# Designing a minibinder against a head-closure protein

The target is the head-closure protein from unclassified Caudoviricetes.

Target sequence: MGNLYTSSFTVWPAGVTDPNYGDIIYNAPTVFKGLFRQGGNLKLTDPKGQEFLPTSTFWSNLEVIAGELFTPNNGDLILRGDHRSADNPASLGAQQIRGQTIEDNSMFGEPVDYIFGTK

Starting binder: MSVEDLSPEELLKLASKVKSPDLRLVRENGHTFWVATDGGKEYRQPVVEPGHEDISEEDIEKRIDLLIAKNPRFRKHFLKVLDKKLNQ

This is the structural model for those sequences.
């Protein structure tokens, strides 16, 4: 299955704002094997339930290239490429995942497809 | 109920009853990380970025409390350390 997903992208789980200092305490990232697409017609739903057409989508079976496996979610920061050593994802232009969809094909013996979208 | 099922509030209350969680703080290139080792694998959580080295140890502990409450990945690793300490 990794043969279809020949690229990579990096996800930082959502950070935590320190209310006293005002800065964000970022997480260590995970690099996933996957596919990056810009544009397209796939509509996603944001956390408020509103549909949107993402400017970018990131596709994966969550095969980990580096870091700890986790399932990305809305509010996590995502960026195309391998940024496993980056200290501050916001300074690199990483964007929040604003919507996602999952195609669970396990009943047909196929890997689960995850799609994450940015606005 | 197991420690893994506790709410963030219950975890903070339990953590406050353990006199000091086993904190392993590592400085690397001006960063400060909380590091847990289990079975030879390390989990490293950034706590302080370069340029903020004036932060007090008390404020670092407040950041750890904040991470326990609001960061599920950190809470999982902190829970393993706490469970290990409680079973000594």
């Amino acid at each position: 299955m990794g043969n279809l997903y020949t690229s990579s992208f990096t996800v930082w789980p959502a950070g935590v704002t320190d209310p006293n200092y005002g800065d964000i305490i970022y997480n260590a990232p995970t690099v996933f094997k996957g596919l990056f697409r810009q544009g397209g017609n796939l509509k996603l739903t944001d956390p408020k339930g509103q549909e949107f057409l993402p400017t970018s989508t990131f596709w994966s079976n969550l095969e980990v290239i580096a870091g700890e496996l986790f399932t990305p979610n809305n509010g996590d920061l995502i960026l195309r490429g391998d940024h496993r050593s980056a200290d501050n994802p916001a300074s690199l232009g990483a964007q929040q995942i604003r919507g996602q969809t999952i195609e669970d094909n396990s009943m047909f013996g196929e890997p689960v497809d995850y799609i994450f979208g940015t606005k | 109920m197991s420690v893994e099922d506790l709410s963030p509030e219950e975890l903070l209350k339990l953590a406050s009853k353990v006199k000091s969680p086993d904190l392993r703080l590592v400085r690397e290139n001006g960063h400060t990380f909380w590091v847990a080792t289990d079975g030879g694998k390390e989990y490293r959580q950034p706590v302080v970025e370069p340029g903020h080295e004036d932060i007090s140890e008390e404020d670092i502990e407040k950041r750890i409390d904040l991470l326990i409450a609001k960061n599920p990945r950190f809470r999982k690793h902190f829970l393993k350390v706490l469970d290990k300490k409680l079973n000594q």

All structures and binding outcomes here come from computation, not from measurement.

1. The first variant carries p.Asn71Phe, and predicted affinity decreases sharply. The binder's Asn71, in the loop between helices 2 and 3, hydrogen-bonds to the target's Asn27. A phenyl ring cannot make that bond and needs more room, which may be why no reliable complex emerges.

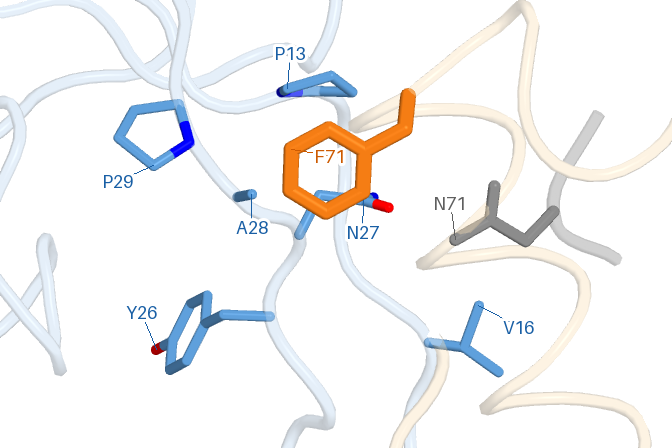
The p.Asn71Phe swap on the earlier pose near target Val16 and Asn27, with the old side chain gray, the new one orange and target residues blue. Throughout, dashed lines are the polar contacts of just the one model drawn; a bond that most other predictions lack is treated as absent in the text.

2. With p.Arg63Ala, predicted affinity falls steeply. From binder helix 2, Arg63 forms salt bridges with target Asp18 and Asp23 and lies against Ile25. Alanine offers neither the charge nor the reach, and the binder's placement becomes uncertain.

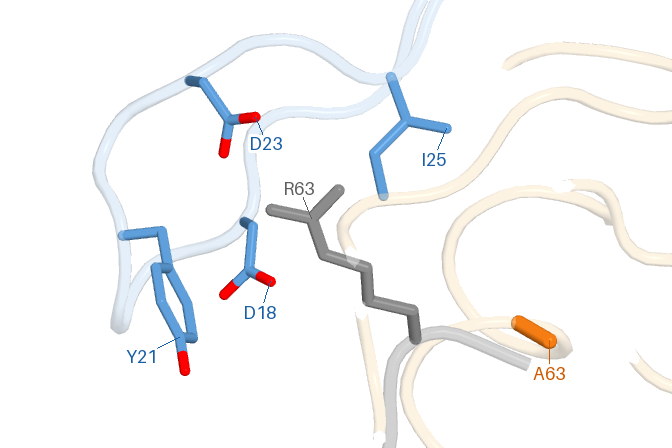
The p.Arg63Ala swap on the earlier pose, with target Asp18, Asp23 and Ile25.

3. Pairing p.Tyr43Glu with p.Leu67Ile brings a large decrease in predicted affinity. Binder Tyr43, in strand 3, only grazes target Asn27 and Glu68, while Leu67 in helix 2 rests on target Ile25. The variant has no dependable pose. An added acid near Glu68 or a beta-branched residue in the helix could each be responsible.

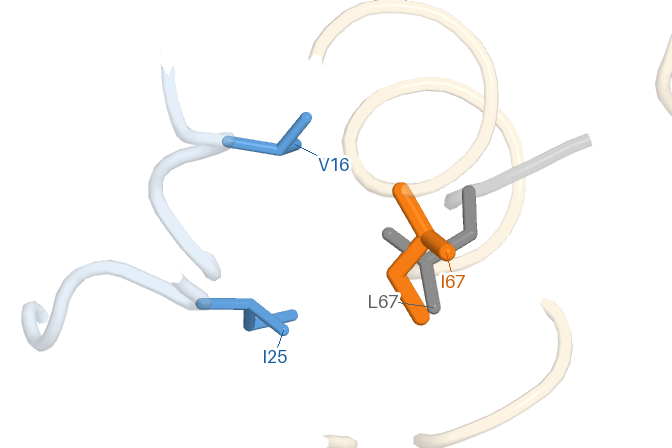
The p.Leu67Ile swap on the earlier pose, with target Val16 and Ile25.

4. Next come p.Lys13Glu and p.Lys70Gln, and predicted affinity increases. Binder position 13, in helix 1, makes no lasting target contact either way, and Gln70 in helix 2 leans on target Val16 just as lysine does. A neutral side chain may suit that nonpolar neighbor better, but the contacts neither explain the gain nor separate the swaps. This becomes the running best.

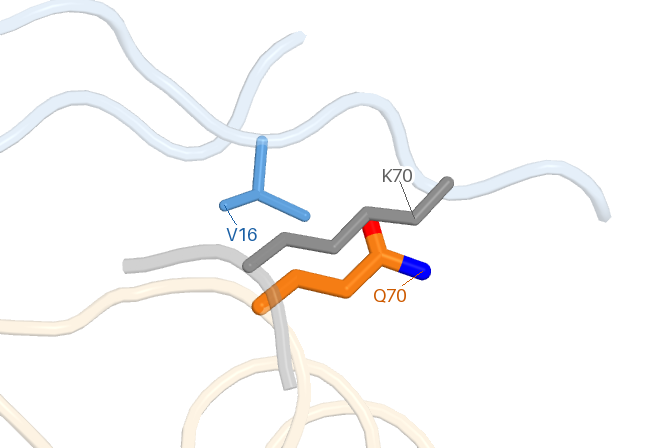
The p.Lys70Gln swap beside target Val16.

5. Predicted affinity decreases greatly with p.Arg73Gln. In the running best, Arg73 of helix 3 hydrogen-bonds to the backbone of target Ala28, and both nestles against and forms a salt bridge with target Glu68. Glutamine is shorter and uncharged, so it probably cannot serve both partners, and no convincing binding mode remains.

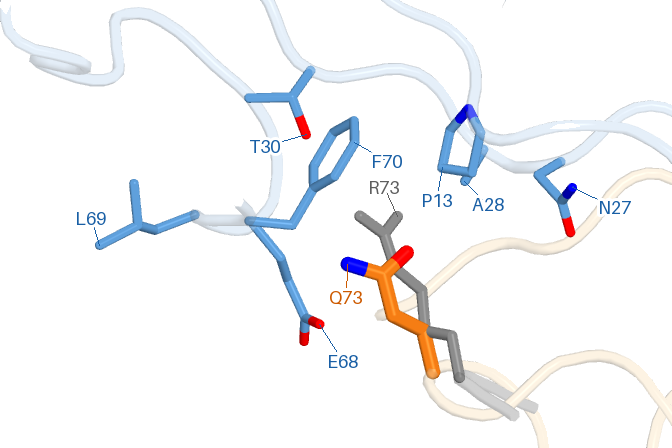
The p.Arg73Gln swap, with target Ala28, Thr30 and Glu68.

6. Combining p.Lys62Arg and p.Arg73Lys lowers predicted affinity by a wide margin. Binder Arg62 gains a salt bridge to target Asp18 and settles against Asn20, which lysine only brushes. Lys73 keeps the contacts with target Glu68 but lacks the bond to Ala28. Binder Leu66 also leaves target Val16, and binder Lys76 loses its salt bridge to Glu68. Charge alone may not be enough at position 73, though the second swap clouds that inference.

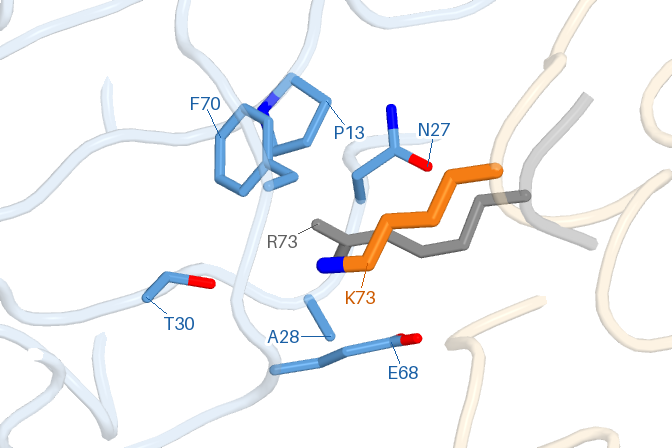
The p.Arg73Lys swap, with target Ala28 and Glu68.

7. The swap p.Asp59Glu produces a steep drop in predicted affinity. Binder Asp59, in helix 2, sits against target Tyr21 and hydrogen-bonds to it. Glutamate keeps the charge but adds a methylene, and the complex is no longer modelled reliably, suggesting that this bond needs a particular side-chain length.

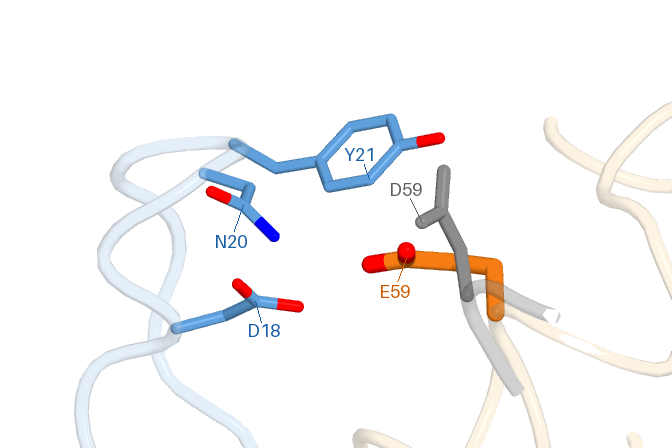
The p.Asp59Glu swap on the earlier pose, with target Asp18, Asn20 and Tyr21.

8. For p.Arg63Phe, predicted affinity decreases heavily. A ring could in principle cover target Ile25, but it cannot replace the binder arginine's salt bridges to Asp18 and Asp23. As with alanine, no clear pose emerges, so bulk seems a poor substitute for positive charge.

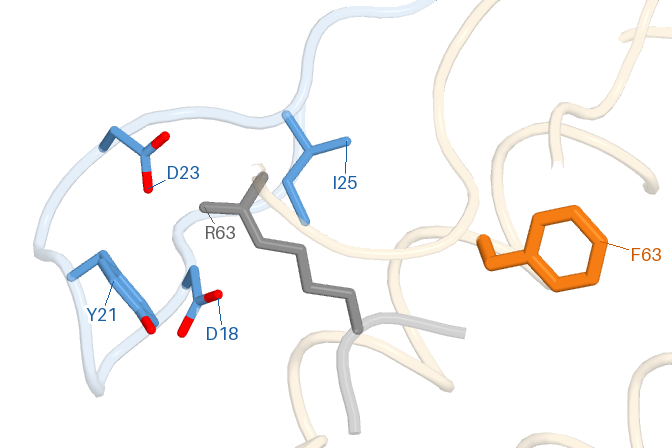
The p.Arg63Phe swap on the earlier pose, with target Asp18, Asp23 and Ile25.

9. Introducing p.Glu49Leu cuts predicted affinity severely. Binder Glu49 lies in a loop and only skims target Tyr26, Asp87 and Asn88, yet with leucine there the binder cannot be placed with confidence. Such faint contacts do not account for so large an effect.

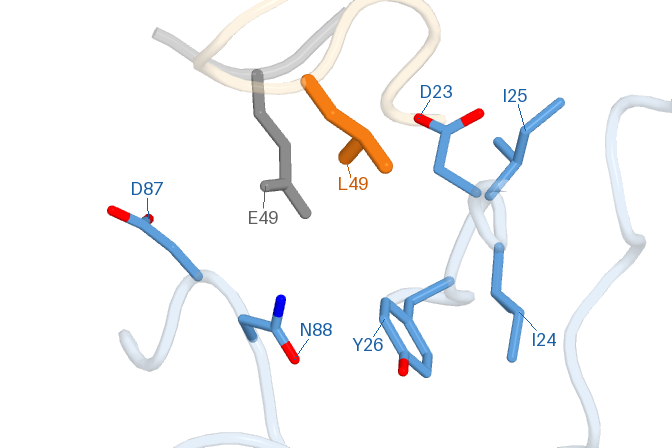
The p.Glu49Leu swap on the earlier pose, with target Tyr26, Asp87 and Asn88.

10. With p.Glu49Arg and p.His77Arg together, predicted affinity decreases. Binder Arg49 now lies against target Asp87, and Arg77 in helix 3 replaces histidine's hydrogen bond to target Glu68 with a salt bridge. However, binder Arg73 picks up target Phe70 while losing its Ala28 bond and its packing against Glu68, and binder Leu66 slips off target Val16. The new contacts may come at the expense of better ones.

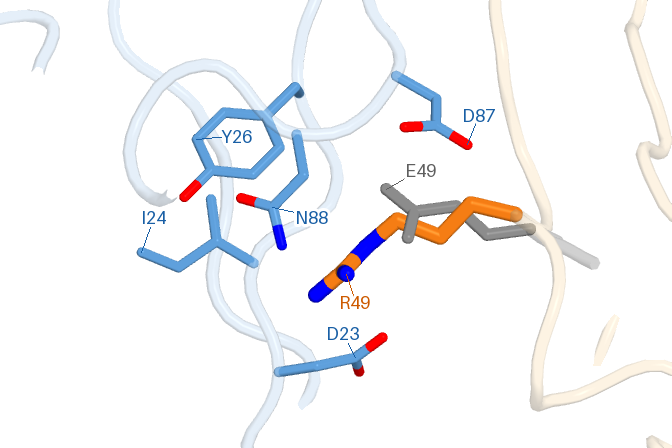
The p.Glu49Arg swap, with target Tyr26, Asp87 and Asn88.

11. A variant with p.Asn71Asp and p.Arg73Gln shows a large decrease in predicted affinity. These binder positions normally hold target Asn27, Ala28 and Glu68, and with both changed the pose is unresolved. Since p.Arg73Gln does similar damage alone, little can be said about aspartate at 71.

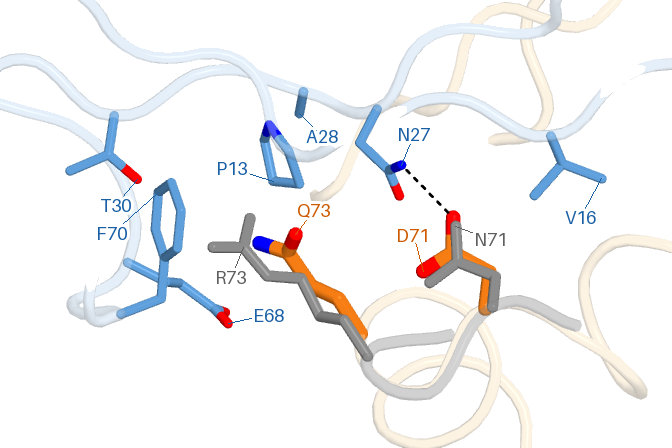
The p.Arg73Gln and p.Asn71Asp swaps, with target Asn27, Ala28 and Glu68.

12. When p.Tyr43Asn joins p.Ile55Asn, predicted affinity plunges. Binder Ile55, in a loop, gives the ring of target Tyr21 a hydrophobic partner, whereas Tyr43 has only glancing target contacts. No trustworthy complex forms. Losing the nonpolar cover on Tyr21 is a plausible cause, but both variants that replace Tyr43 fare badly, so it may matter too.

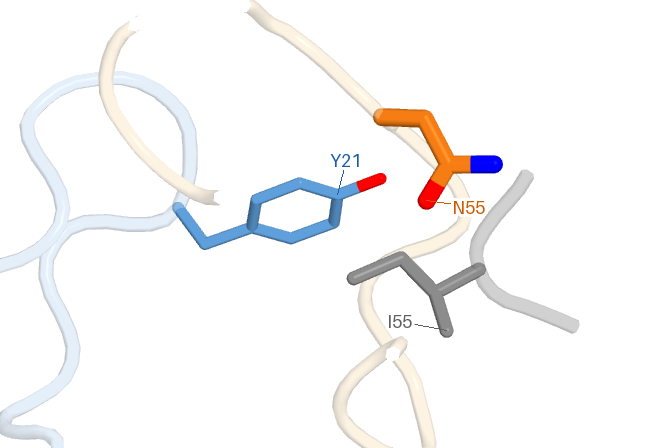
The p.Ile55Asn swap on the earlier pose, beside target Tyr21.

13. Under p.Pro46Phe, predicted affinity decreases steeply. Binder Pro46, in strand 3, lightly touches target Ile25, Tyr26 and Ala28. Phenylalanine instead presses against target Asp87, a poor match for a nonpolar ring, and binder Glu49 ends up near the like-charged target Asp23.

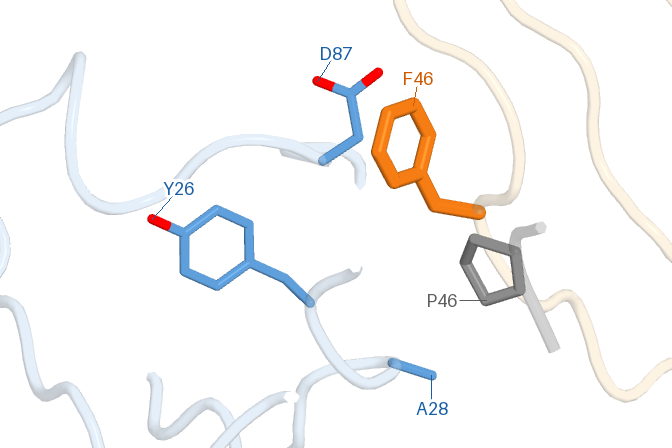
The p.Pro46Phe swap, with target Tyr26, Ala28 and Asp87.

14. At the same position, p.Pro46Gln increases predicted affinity. Binder Gln46 only brushes target Ile25 and Asp87, and binder Leu66 loses touch with target Val16. Glu49 again approaches target Asp23, so that repulsion alone cannot explain the phenylalanine result. A flexible polar residue may sit more comfortably near Asp87, though no new contact explains the gain. The swap joins the running best.

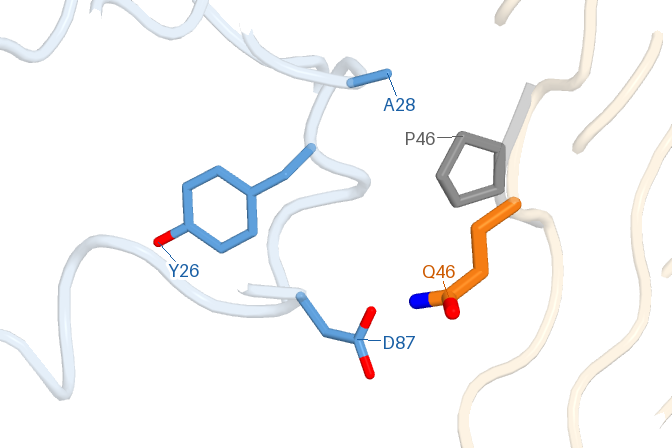
The p.Pro46Gln swap, with target Tyr26, Ala28 and Asp87.

15. Adding p.His31Asn and p.His52Arg raises predicted affinity. Binder position 31, in strand 2, stays at the fringe of target Asp87. In the binder's loop, Arg52 forms a salt bridge with target Asp23 where histidine has no lasting contact, and Leu66 returns to target Val16. The bridge is an appealing explanation, but neither swap is tested alone. Both are carried forward.

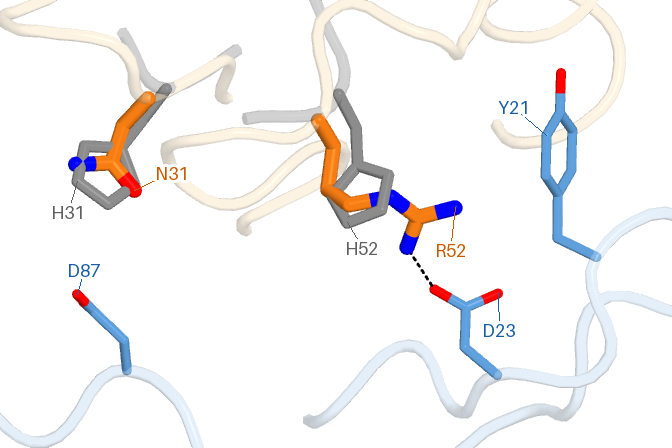
The p.His52Arg and p.His31Asn swaps, with target Tyr21, Asp23 and Asp87.

16. With p.Thr32Val and p.Pro50Lys, predicted affinity decreases. Binder position 32, in strand 2, stays clear of the target either way. The loop residue Pro50 rests on target Asp87, and lysine makes no stable contact despite its complementary charge. Proline's shape or rigidity may help here, although the valine could also contribute to the decline.

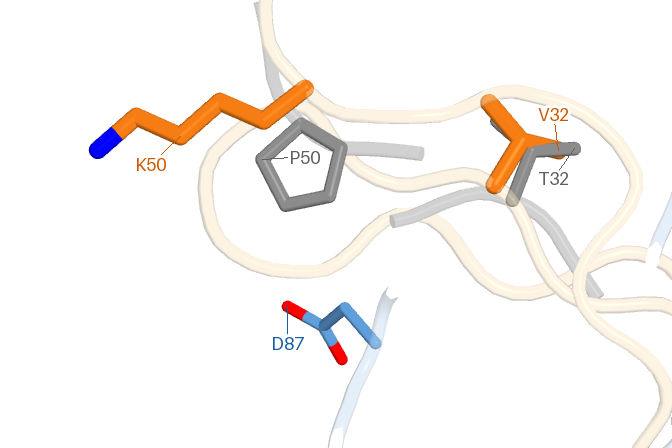
The p.Pro50Lys and p.Thr32Val swaps, with target Asp87.

17. The swaps p.Lys62Asn and p.Arg73Met give a large decrease in predicted affinity. Binder Lys62 scarcely meets target Asn20, so suspicion falls mainly on position 73. Methionine is long, but it can neither donate a hydrogen bond to target Ala28 nor pair its side chain electrostatically with Glu68, and the binding mode becomes uncertain.

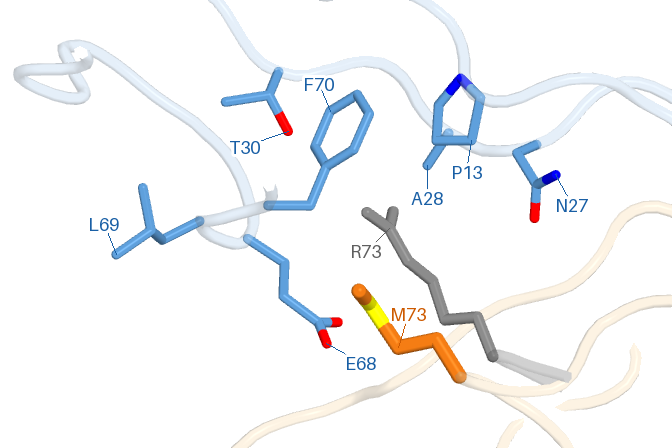
The p.Arg73Met swap on the earlier pose, with target Ala28, Thr30 and Glu68.

The overall best is variant 15, which carries p.Lys13Glu, p.His31Asn, p.Pro46Gln, p.His52Arg and p.Lys70Gln. Its interface is modelled with confidence, and its predicted affinity is far above that of the starting binder.

Final binder: MSVEDLSPEELLELASKVKSPDLRLVRENGNTFWVATDGGKEYRQQVVEPGREDISEEDIEKRIDLLIAQNPRFRKHFLKVLDKKLNQ

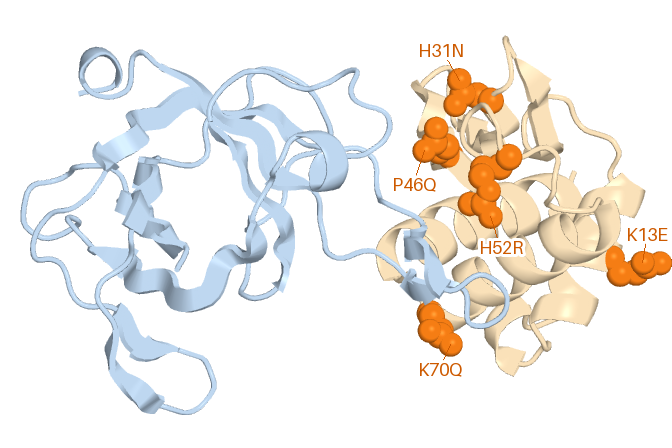
The final complex, with the target pale blue, the binder pale orange and side chains that differ from the start as orange spheres.

For this target, the predictions favor arginines facing its acidic sites. Binder Arg63 pairs with target Asp18 and Asp23, with Arg52 also reaching Asp23. Binder Arg73 links the target's Ala28 backbone to Glu68, which binder Lys76 and His77 also engage.

Around these, the predictions favor short polar side chains: binder Asp59 for target Tyr21 and Asn71 for target Asn27. The best design also bonds Gln45 to the target's Tyr26 backbone and has a polar Gln46. Its packing comes from binder Ile55 on target Tyr21, Leu67 on Ile25, Leu66 and Gln70 on Val16, and Pro50 on Asp87, though none of these is tested alone.

The predictions argue against replacing binder Arg63 or Arg73, lengthening Asp59, putting phenylalanine at 46 or 71, or putting leucine at 49. They also suggest caution with Tyr43, and with new salt bridges that come at the cost of Arg73's hold on the target backbone.